# Nanobody variants against a Maricaulaceae glutathione S-transferase domain protein

The target is a glutathione S-transferase domain protein from Maricaulaceae: MFMTDLIYRIADPAALAAASLSGAYEGEAHDKADGFIHASTLDQLADTLQIHYADAGRLGVAEIDASALGDTLKWEKSRGGEMFPHIYGPVPFSAITGVHLIKRDEEGAWRLPPELSR

The starting nanobody, numbered sequentially along its chain, is: QGQLVESGGGLVQPGGSLRLSCADAGDIDNVFMVAWYRQAPGKERELVARIILTWFTDYADFVKGRFTISRDNAKSTLYLQMNSLKPEDTAMYYCARSTDSNQHRLYWGQGTRVTVSA

Modelled complex:
Amino acid sequence: MFMTDLIYRIADPAALAAASLSGAYEGEAHDKADGFIHASTLDQLADTLQIHYADAGRLGVAEIDASALGDTLKWEKSRGGEMFPHIYGPVPFSAITGVHLIKRDEEGAWRLPPELSR
Amino acid sequence: QGQLVESGGGLVQPGGSLRLSCADAGDIDNVFMVAWYRQAPGKERELVARIILTWFTDYADFVKGRFTISRDNAKSTLYLQMNSLKPEDTAMYYCARSTDSNQHRLYWGQGTRVTVSA
């Protein structure tokens, strides 16, 4: 098991629950339109929440073992010229090593568990 | 590292009801899944009901509306309300949970015995 090879997917909690039952996370409508599942590094997570999920009230965050994705994982330039992880295929639920539920506080700030606040 | 402690089992006549409880003394806020499983003599342990990510419930087909899983988060207690009990419900009933940081590993209680007999 690789200790530092994690990437993160912000997702609808219902889709993550469904993936736990079916065995794979297949992304959501915008991923299917783009042809790959969007993910982020831990350092990219806060900006991604602010930029793309400003209106959401409750979300899931899946920790994904990047080494388990093989050739489906590609690092490609996107927002701001930065390299982002893109996943070209379903994510096996066995590759998801943690699933966190996050919520906004009354002031609108995301409340992140300590593991995700770095 | 909370310990799961089941209670509420016993001997009941067909058509009767029981309510099982599972105390989880340590670990309410980082749970991915809580569940009830059962094991009849000579059979494999099988899922009865589960709650995923606080709100998504899933029941085995054999339940057919007779059992209800619920959780009191303030007391860190999982319940299984069992109604319309049948002799084939006779089994050892186990509480199980997994954490948001390791959702693939199940933690088990010691079980409580349910016997449905005339």
């Amino acid at each position: 098991m690789f200790m530092t090879d994690l990437i993160y997917r912000i997702a609808d909690p219902a889709a993550l629950a469904a993936a736990s039952l079916s065995g794979a996370y297949e992304g959501e409508a915008h991923d299917k339109a783009d042809g790959f599942i969007h993910a982020s590094t831990l350092d990219q997570l806060a900006d991604t929440l602010q930029i793309h999920y400003a209106d959401a009230g409750r979300l899931g965050v899946a920790e994904i073992d990047a080494s388990a994705l093989g050739d489906t994982l590609k690092w490609e330039k996107s927002r701001g010229g930065e390299m982002f992880p893109h996943i070209y295929g379903p994510v096996p639920f066995s590759a998801i090593t943690g699933v966190h539920l996050i919520k906004r506080d009354e002031e609108g700030a995301w409340r992140l568990p300590p593991e995700l606040s770095r | 590292q909370g310990q799961l402690v089941e209670s509420g089992g016993g001997l009941v006549q067909p058509g009767g009801s029981l309510r099982l409880s599972c105390a989880d003394a340590g670990d309410i806020d980082n749970v991915f899944m809580v569940a009830w499983y059962r094991q009849a003599p000579g059979k494999e342990r099988e899922l009865v009901a589960r709650i995923i990510l606080t709100w998504f419930t899933d029941y085995a087909d054999f339940v057919k509306g007779r059992f209800t899983i619920s959780r009191d988060n303030a007391k860190s207690t999982l319940y299984l309300q069992m109604n319309s009990l049948k002799p084939e419900d006779t089994a050892m009933y186990y509480c199980a949970r997994s954490t948001d940081s390791n959702q693939h590993r199940l933690y088990w209680g010691q079980g409580t015995r349910v016997t449905v007999s005339a």

Every structure and binding effect here is a computed prediction, and nothing has been measured.

## Around the CDR loops

In the nanobody's CDR2, I52 rests against A17 and L21 on a target helix. What is the net effect of I52Y? A large predicted loss in binding, so the starting design remains the parent, the one each variant is built from and compared with. The variant has no reliable placement on the target, perhaps because tyrosine's ring is too big for the space isoleucine fills.

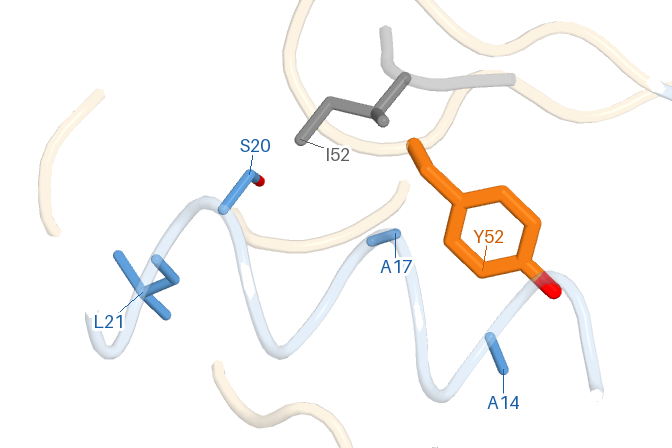
I52Y, with the old side chain in gray, the new one in orange and target residues A14, A17, S20 and L21 in blue. These views use one predicted model apiece and draw its polar contacts as dashes; only those that persist from model to model count as bonds in the text.

D100, in CDR3, forms a backbone hydrogen bond with target V99, while its negative charge sits near target E115. What does D100I mean for binding? Sharply reduced binding is predicted, with no trustworthy bound structure. The edit removes a likely repulsion, but a branched, greasy side chain may be a poor fit for this stretch of loop.

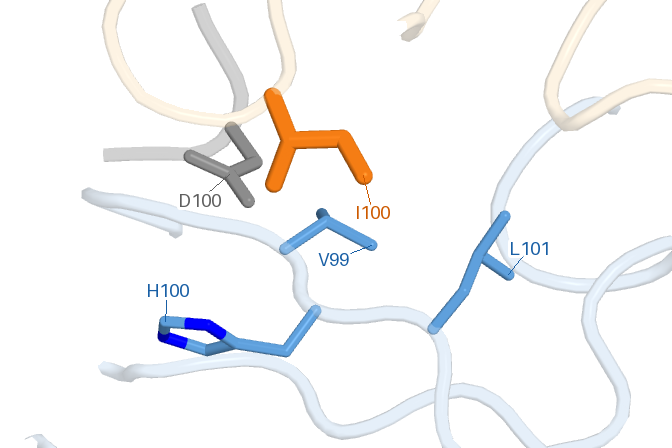
D100I beside target V99, H100 and L101.

Back in CDR2, D58 touches target L21. Is binding tighter or looser after D58F? Looser, by the prediction. Phenylalanine seems a natural partner for leucine, but the modelled complex is too uncertain for its contacts to explain the loss.

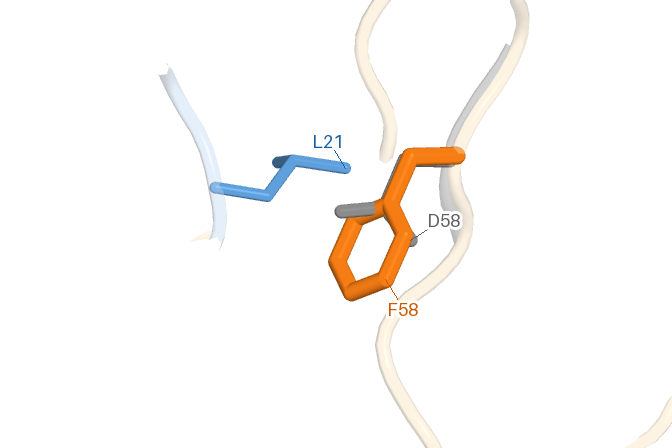
D58F next to target L21.

The nanobody's F56 covers target P13, A14 and A17. Would F56R leave binding unaffected? No, predicted binding drops steeply, and no clear binding mode emerges. Proline and alanine side chains offer a charge no partner, so arginine probably gives up nonpolar packing for nothing in return.

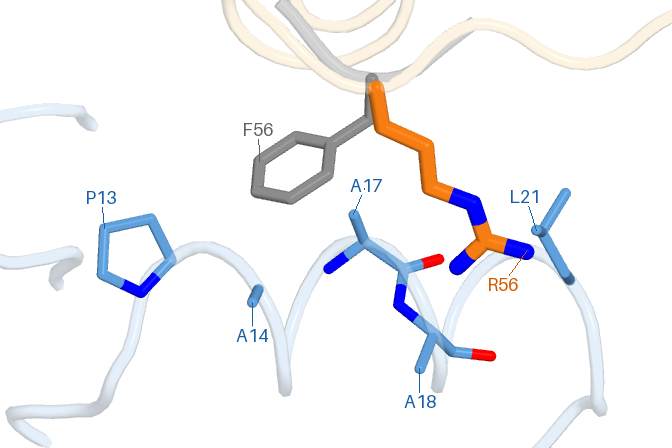
F56R laid onto the parent's pose, with target P13, A14, A17, A18 and L21.

F32, in CDR1, nestles among target S20, F93 and V99. Does F32Y improve recognition? No, computed recognition is far worse, and the nanobody's position becomes uncertain. Tyrosine adds only a hydroxyl, which suggests a snug site with no room or suitable hydrogen-bond partner at the ring's tip.

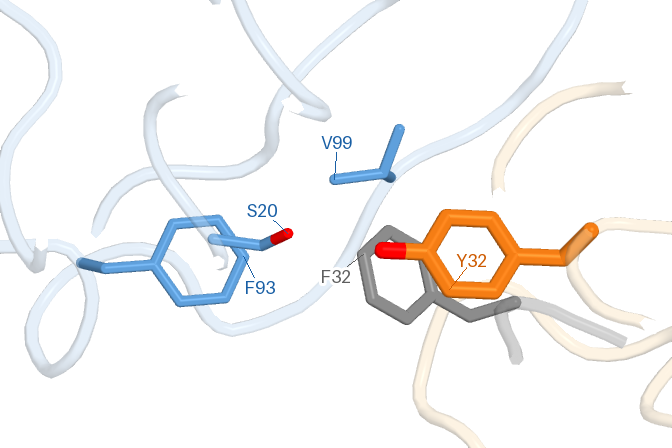
F32Y among target S20, F93 and V99.

In CDR3, N102 only grazes target T97. What is the net effect of N102D? A large loss in expected binding, with no dependable model of the complex. So slight a contact does not explain it, though the similar shapes of the two side chains make the new charge a suspect.

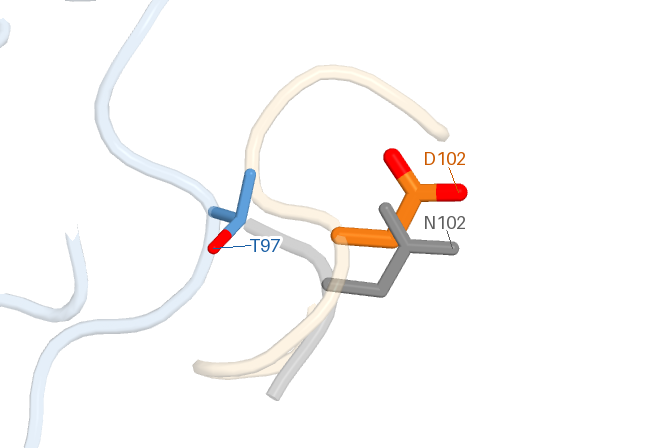
N102D laid onto the parent's pose, near target T97.

The nanobody's I52 sits on target A17 and L21, its T54 brushes target L101, and its S101 skims target T97 and G98. What follows from combining I52Y, T54L and S101N? Predicted binding is greatly reduced, and no convincing complex forms. I52Y does comparable damage alone, so the other two edits cannot be judged.

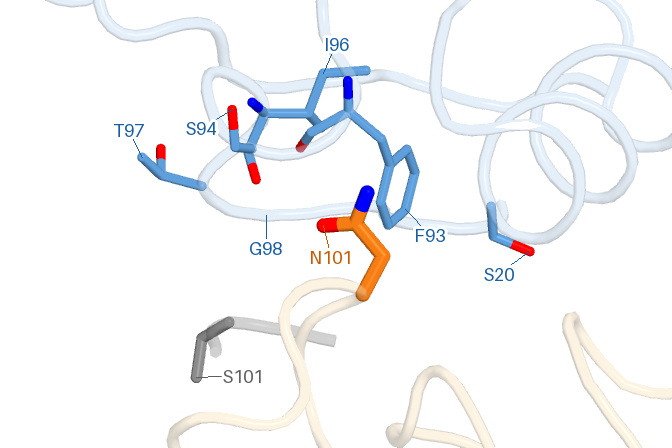
S101N laid onto the parent's pose, with target S20, F93, S94, I96, T97 and G98.

## Around the target's F93 and neighbouring strand

Q103, in CDR3, lies against target F93 and G98 and hydrogen-bonds to the target backbone at I96 and G98. Tighter or looser after Q103L? Tighter, the prediction says, and this variant becomes the parent.

The leucine contacts target F93, T97, G98 and V99, and its backbone pairs with that of T97. Nearby, the nanobody's D100 loses both its bond to target V99 and its closeness to target E115. A nonpolar side chain probably suits the surface around F93 and V99 well enough to outweigh glutamine's hydrogen bonds, and easing the charge repulsion may help too.

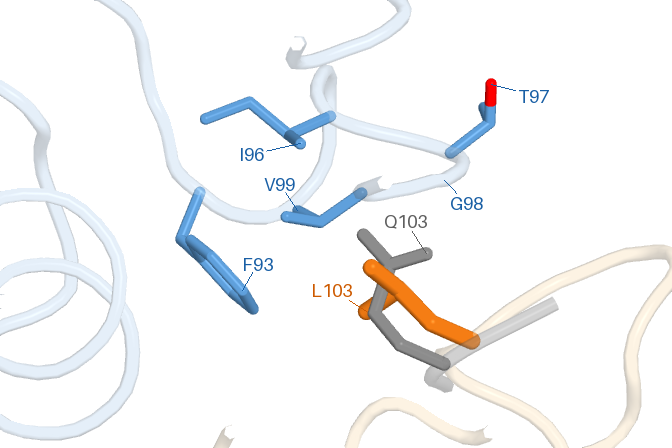
Q103L against target F93, I96, T97, G98 and V99.

Next along CDR3, H104 hydrogen-bonds to the target backbone at F93 and I96 and leans on F93 and S94. Is binding indifferent to H104M? No, it is predicted to fall a long way, with no well-defined docking. Methionine can pack, but its side chain cannot donate hydrogen bonds, which probably leaves the target's backbone carbonyls without a partner.

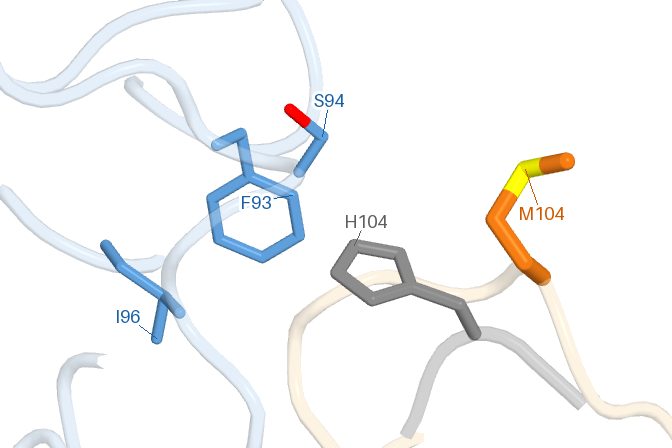
H104M laid onto the parent's pose, with target F93, S94 and I96.

H104K replaces the same backbone-binding histidine with lysine. Does it improve recognition? No, modelled recognition again worsens greatly, and the placement is unreliable. A hydrogen-bond donor alone seems insufficient: one amine on a flexible chain may not reproduce the geometry of histidine's flat ring.

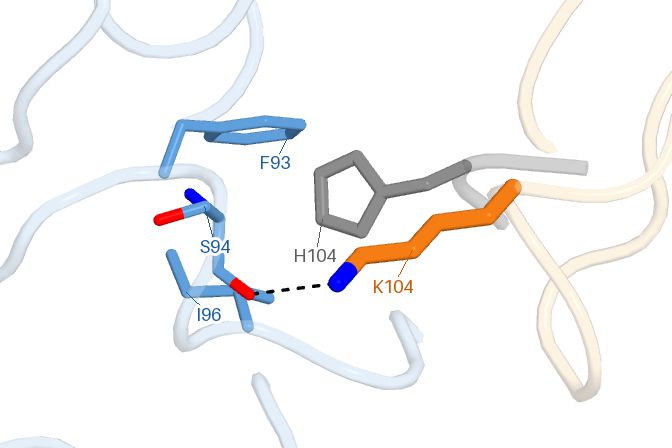
H104K near target F93, S94 and I96.

F32S removes the CDR1 ring that meets target S20, F93 and V99. What is the net effect? A heavy predicted loss, without a credible bound arrangement. Serine probably leaves a hole against the two hydrophobic residues. Together with F32Y, this suggests a site closely matched to phenylalanine.

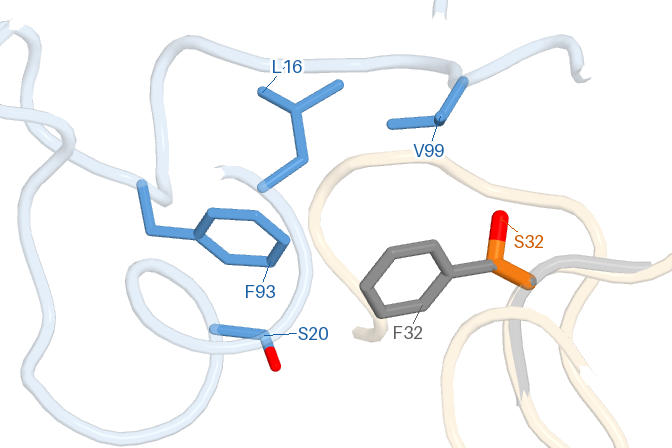
F32S laid onto the parent's pose, with target L16, S20, F93 and V99.

In the current parent, the nanobody's D100 has no lasting contact with the target. What does D100S do to binding? It enhances predicted binding, and the edit joins Q103L in a new parent.

Serine restores the backbone pairing with target V99, adds another hydrogen bond to that residue's backbone and touches target H100. The nanobody's S101 gains a hydrogen bond to target E115, although its L103 loses the backbone bond to target T97. Serine plausibly lets the loop approach the strand because it has neither aspartate's charge nor isoleucine's greasy bulk.

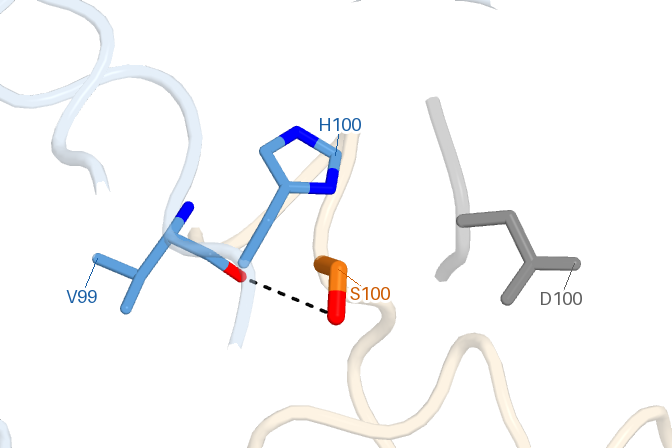
D100S, with the old binder laid onto the new pose, beside target V99 and H100.

## Across the helix and strand contacts

W55, in CDR2, now touches target A14. Would W55V leave binding unaffected? Yes, essentially, in the prediction, so the parent stays. Valine contacts target P13 and A14, while the nanobody's H104 loses its hydrogen bond to target F93. Tryptophan's large ring appears unnecessary against these small residues.

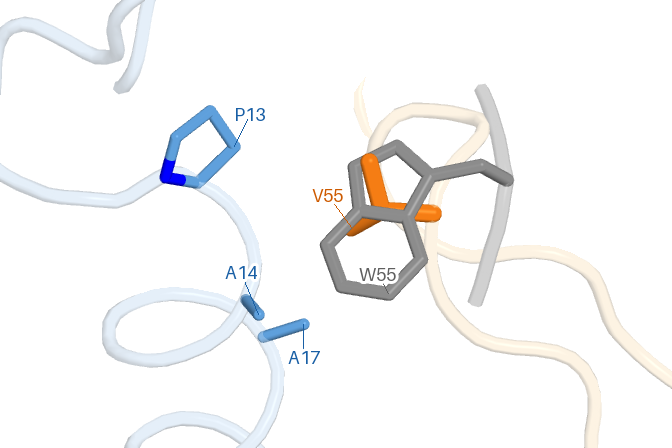
W55V, with the old binder laid onto the new pose, near target P13, A14 and A17.

The parent's I52 and F56 both press on target A17 and L21, and its L103 spans target F93 and I96 through V99. Do I52L, F56A and L103Q together improve recognition? No, predicted recognition is much worse, and the complex is poorly defined. Thinning the nonpolar packing on both helix and strand is a plausible cause, but the blame cannot be assigned to one edit.

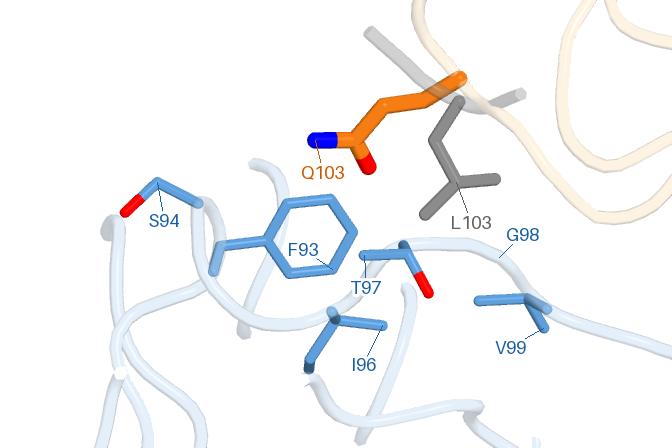
L103Q with target F93, S94 and I96 through V99.

The nanobody's H104 still rests on target F93 and bonds to the backbone of F93 and I96. What is the net effect of H104R? Essentially none is predicted, and the parent keeps histidine. Arginine makes the same contacts, and the nanobody's F56 picks up target A18. Unlike methionine and lysine, arginine shares histidine's flat, nitrogen-rich end group, which may be what this site needs.

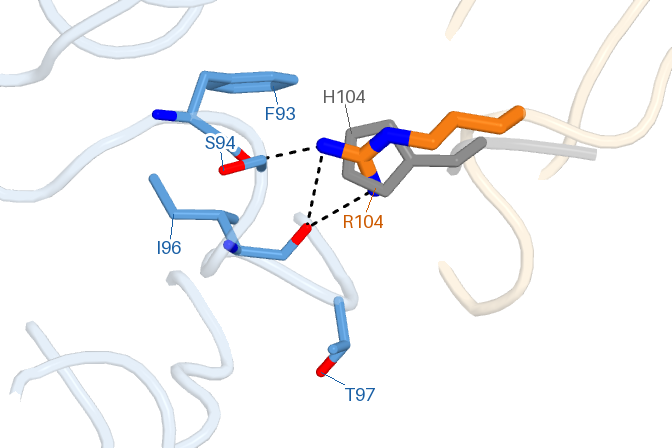
H104R beside target F93, S94, I96 and T97.

The parent's W55 meets target A14, its F56 meets target A17 and L21, and its L103 covers target F93 and I96 through V99. What is the consequence of combining W55V, F56L and L103P? Enhanced binding is predicted, and all three edits pass into the parent.

V55 touches target P13 and A14, L56 fits against target A17, A18 and L21, and the unchanged L53 reaches target L16. P103 keeps a smaller footprint, on target T97 and G98. The smaller CDR2 side chains may seat better on the helix, and proline may stiffen CDR3. W55V is about neutral alone, and neither other edit is tested separately, so the gain belongs to the combination.

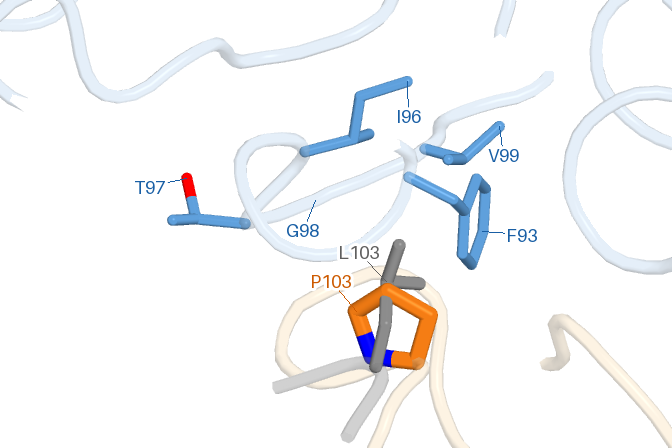
L103P against target F93, I96, T97, G98 and V99.

L53, in CDR2, bridges the target's helix at L16 and A17 and its strand at V99 and L101. Tighter or looser after L53Y? Looser, as computed, so leucine stays. Tyrosine contacts target P13, L16, V99, H100 and L101 and hydrogen-bonds to the backbone of V99 and H100, while the nanobody's P103 gains target V99. These additions do not explain the loss, though the contact with target A17 is gone and the larger ring may strain the fit.

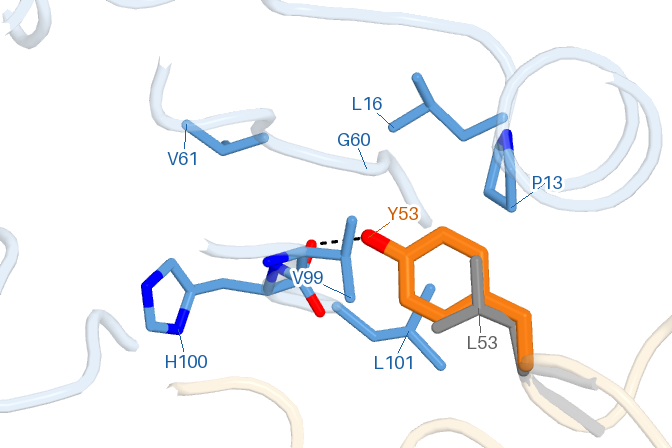
L53Y among target P13, L16, V99, H100 and L101.

## The whole interface

The best design comes from the W55V, F56L and L103P variant, and differs from the start by W55V, F56L, D100S and Q103P. It is predicted to bind far better than the starting nanobody, with a confidently modelled interface.

Its sequence is: QGQLVESGGGLVQPGGSLRLSCADAGDIDNVFMVAWYRQAPGKERELVARIILTVLTDYADFVKGRFTISRDNAKSTLYLQMNSLKPEDTAMYYCARSTSSNPHRLYWGQGTRVTVSA

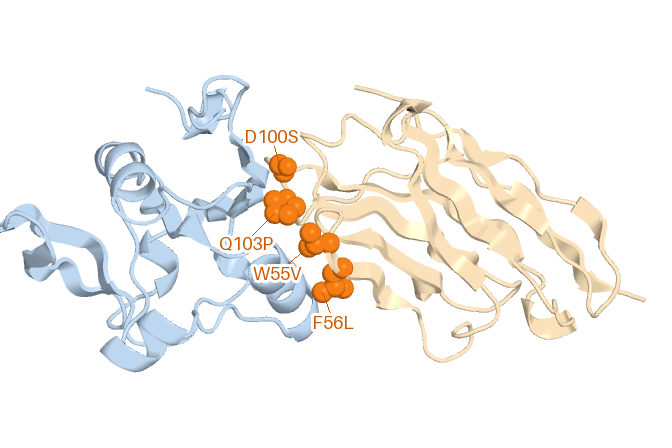
The final complex, with the target in pale blue, the binder in pale orange and the side chains that differ from the start as orange spheres.

Along the target's helix from P13 to L21, the predictions favor medium-sized nonpolar side chains in CDR2: I52, L53, V55 and L56, with the nanobody's R50 and D58 also meeting target L21. In CDR1 they favor phenylalanine at 32, against target S20, F93 and V99, over both tyrosine and serine.

Along the target's strand, they favor a small, uncharged polar residue at nanobody position 100 to bond with the backbone of target V99, while the neighbouring S101 reaches target E115. Nanobody position 103 does well with leucine, or with proline alongside the CDR2 edits. Position 104 appears to need a flat hydrogen-bond donor, histidine or arginine, for the target backbone at F93 and I96.

On the nanobody, the predictions argue against aromatic rings at 52, 53 and 58, arginine at 56, isoleucine at 100, aspartate at 100 or 102, and methionine or lysine at 104.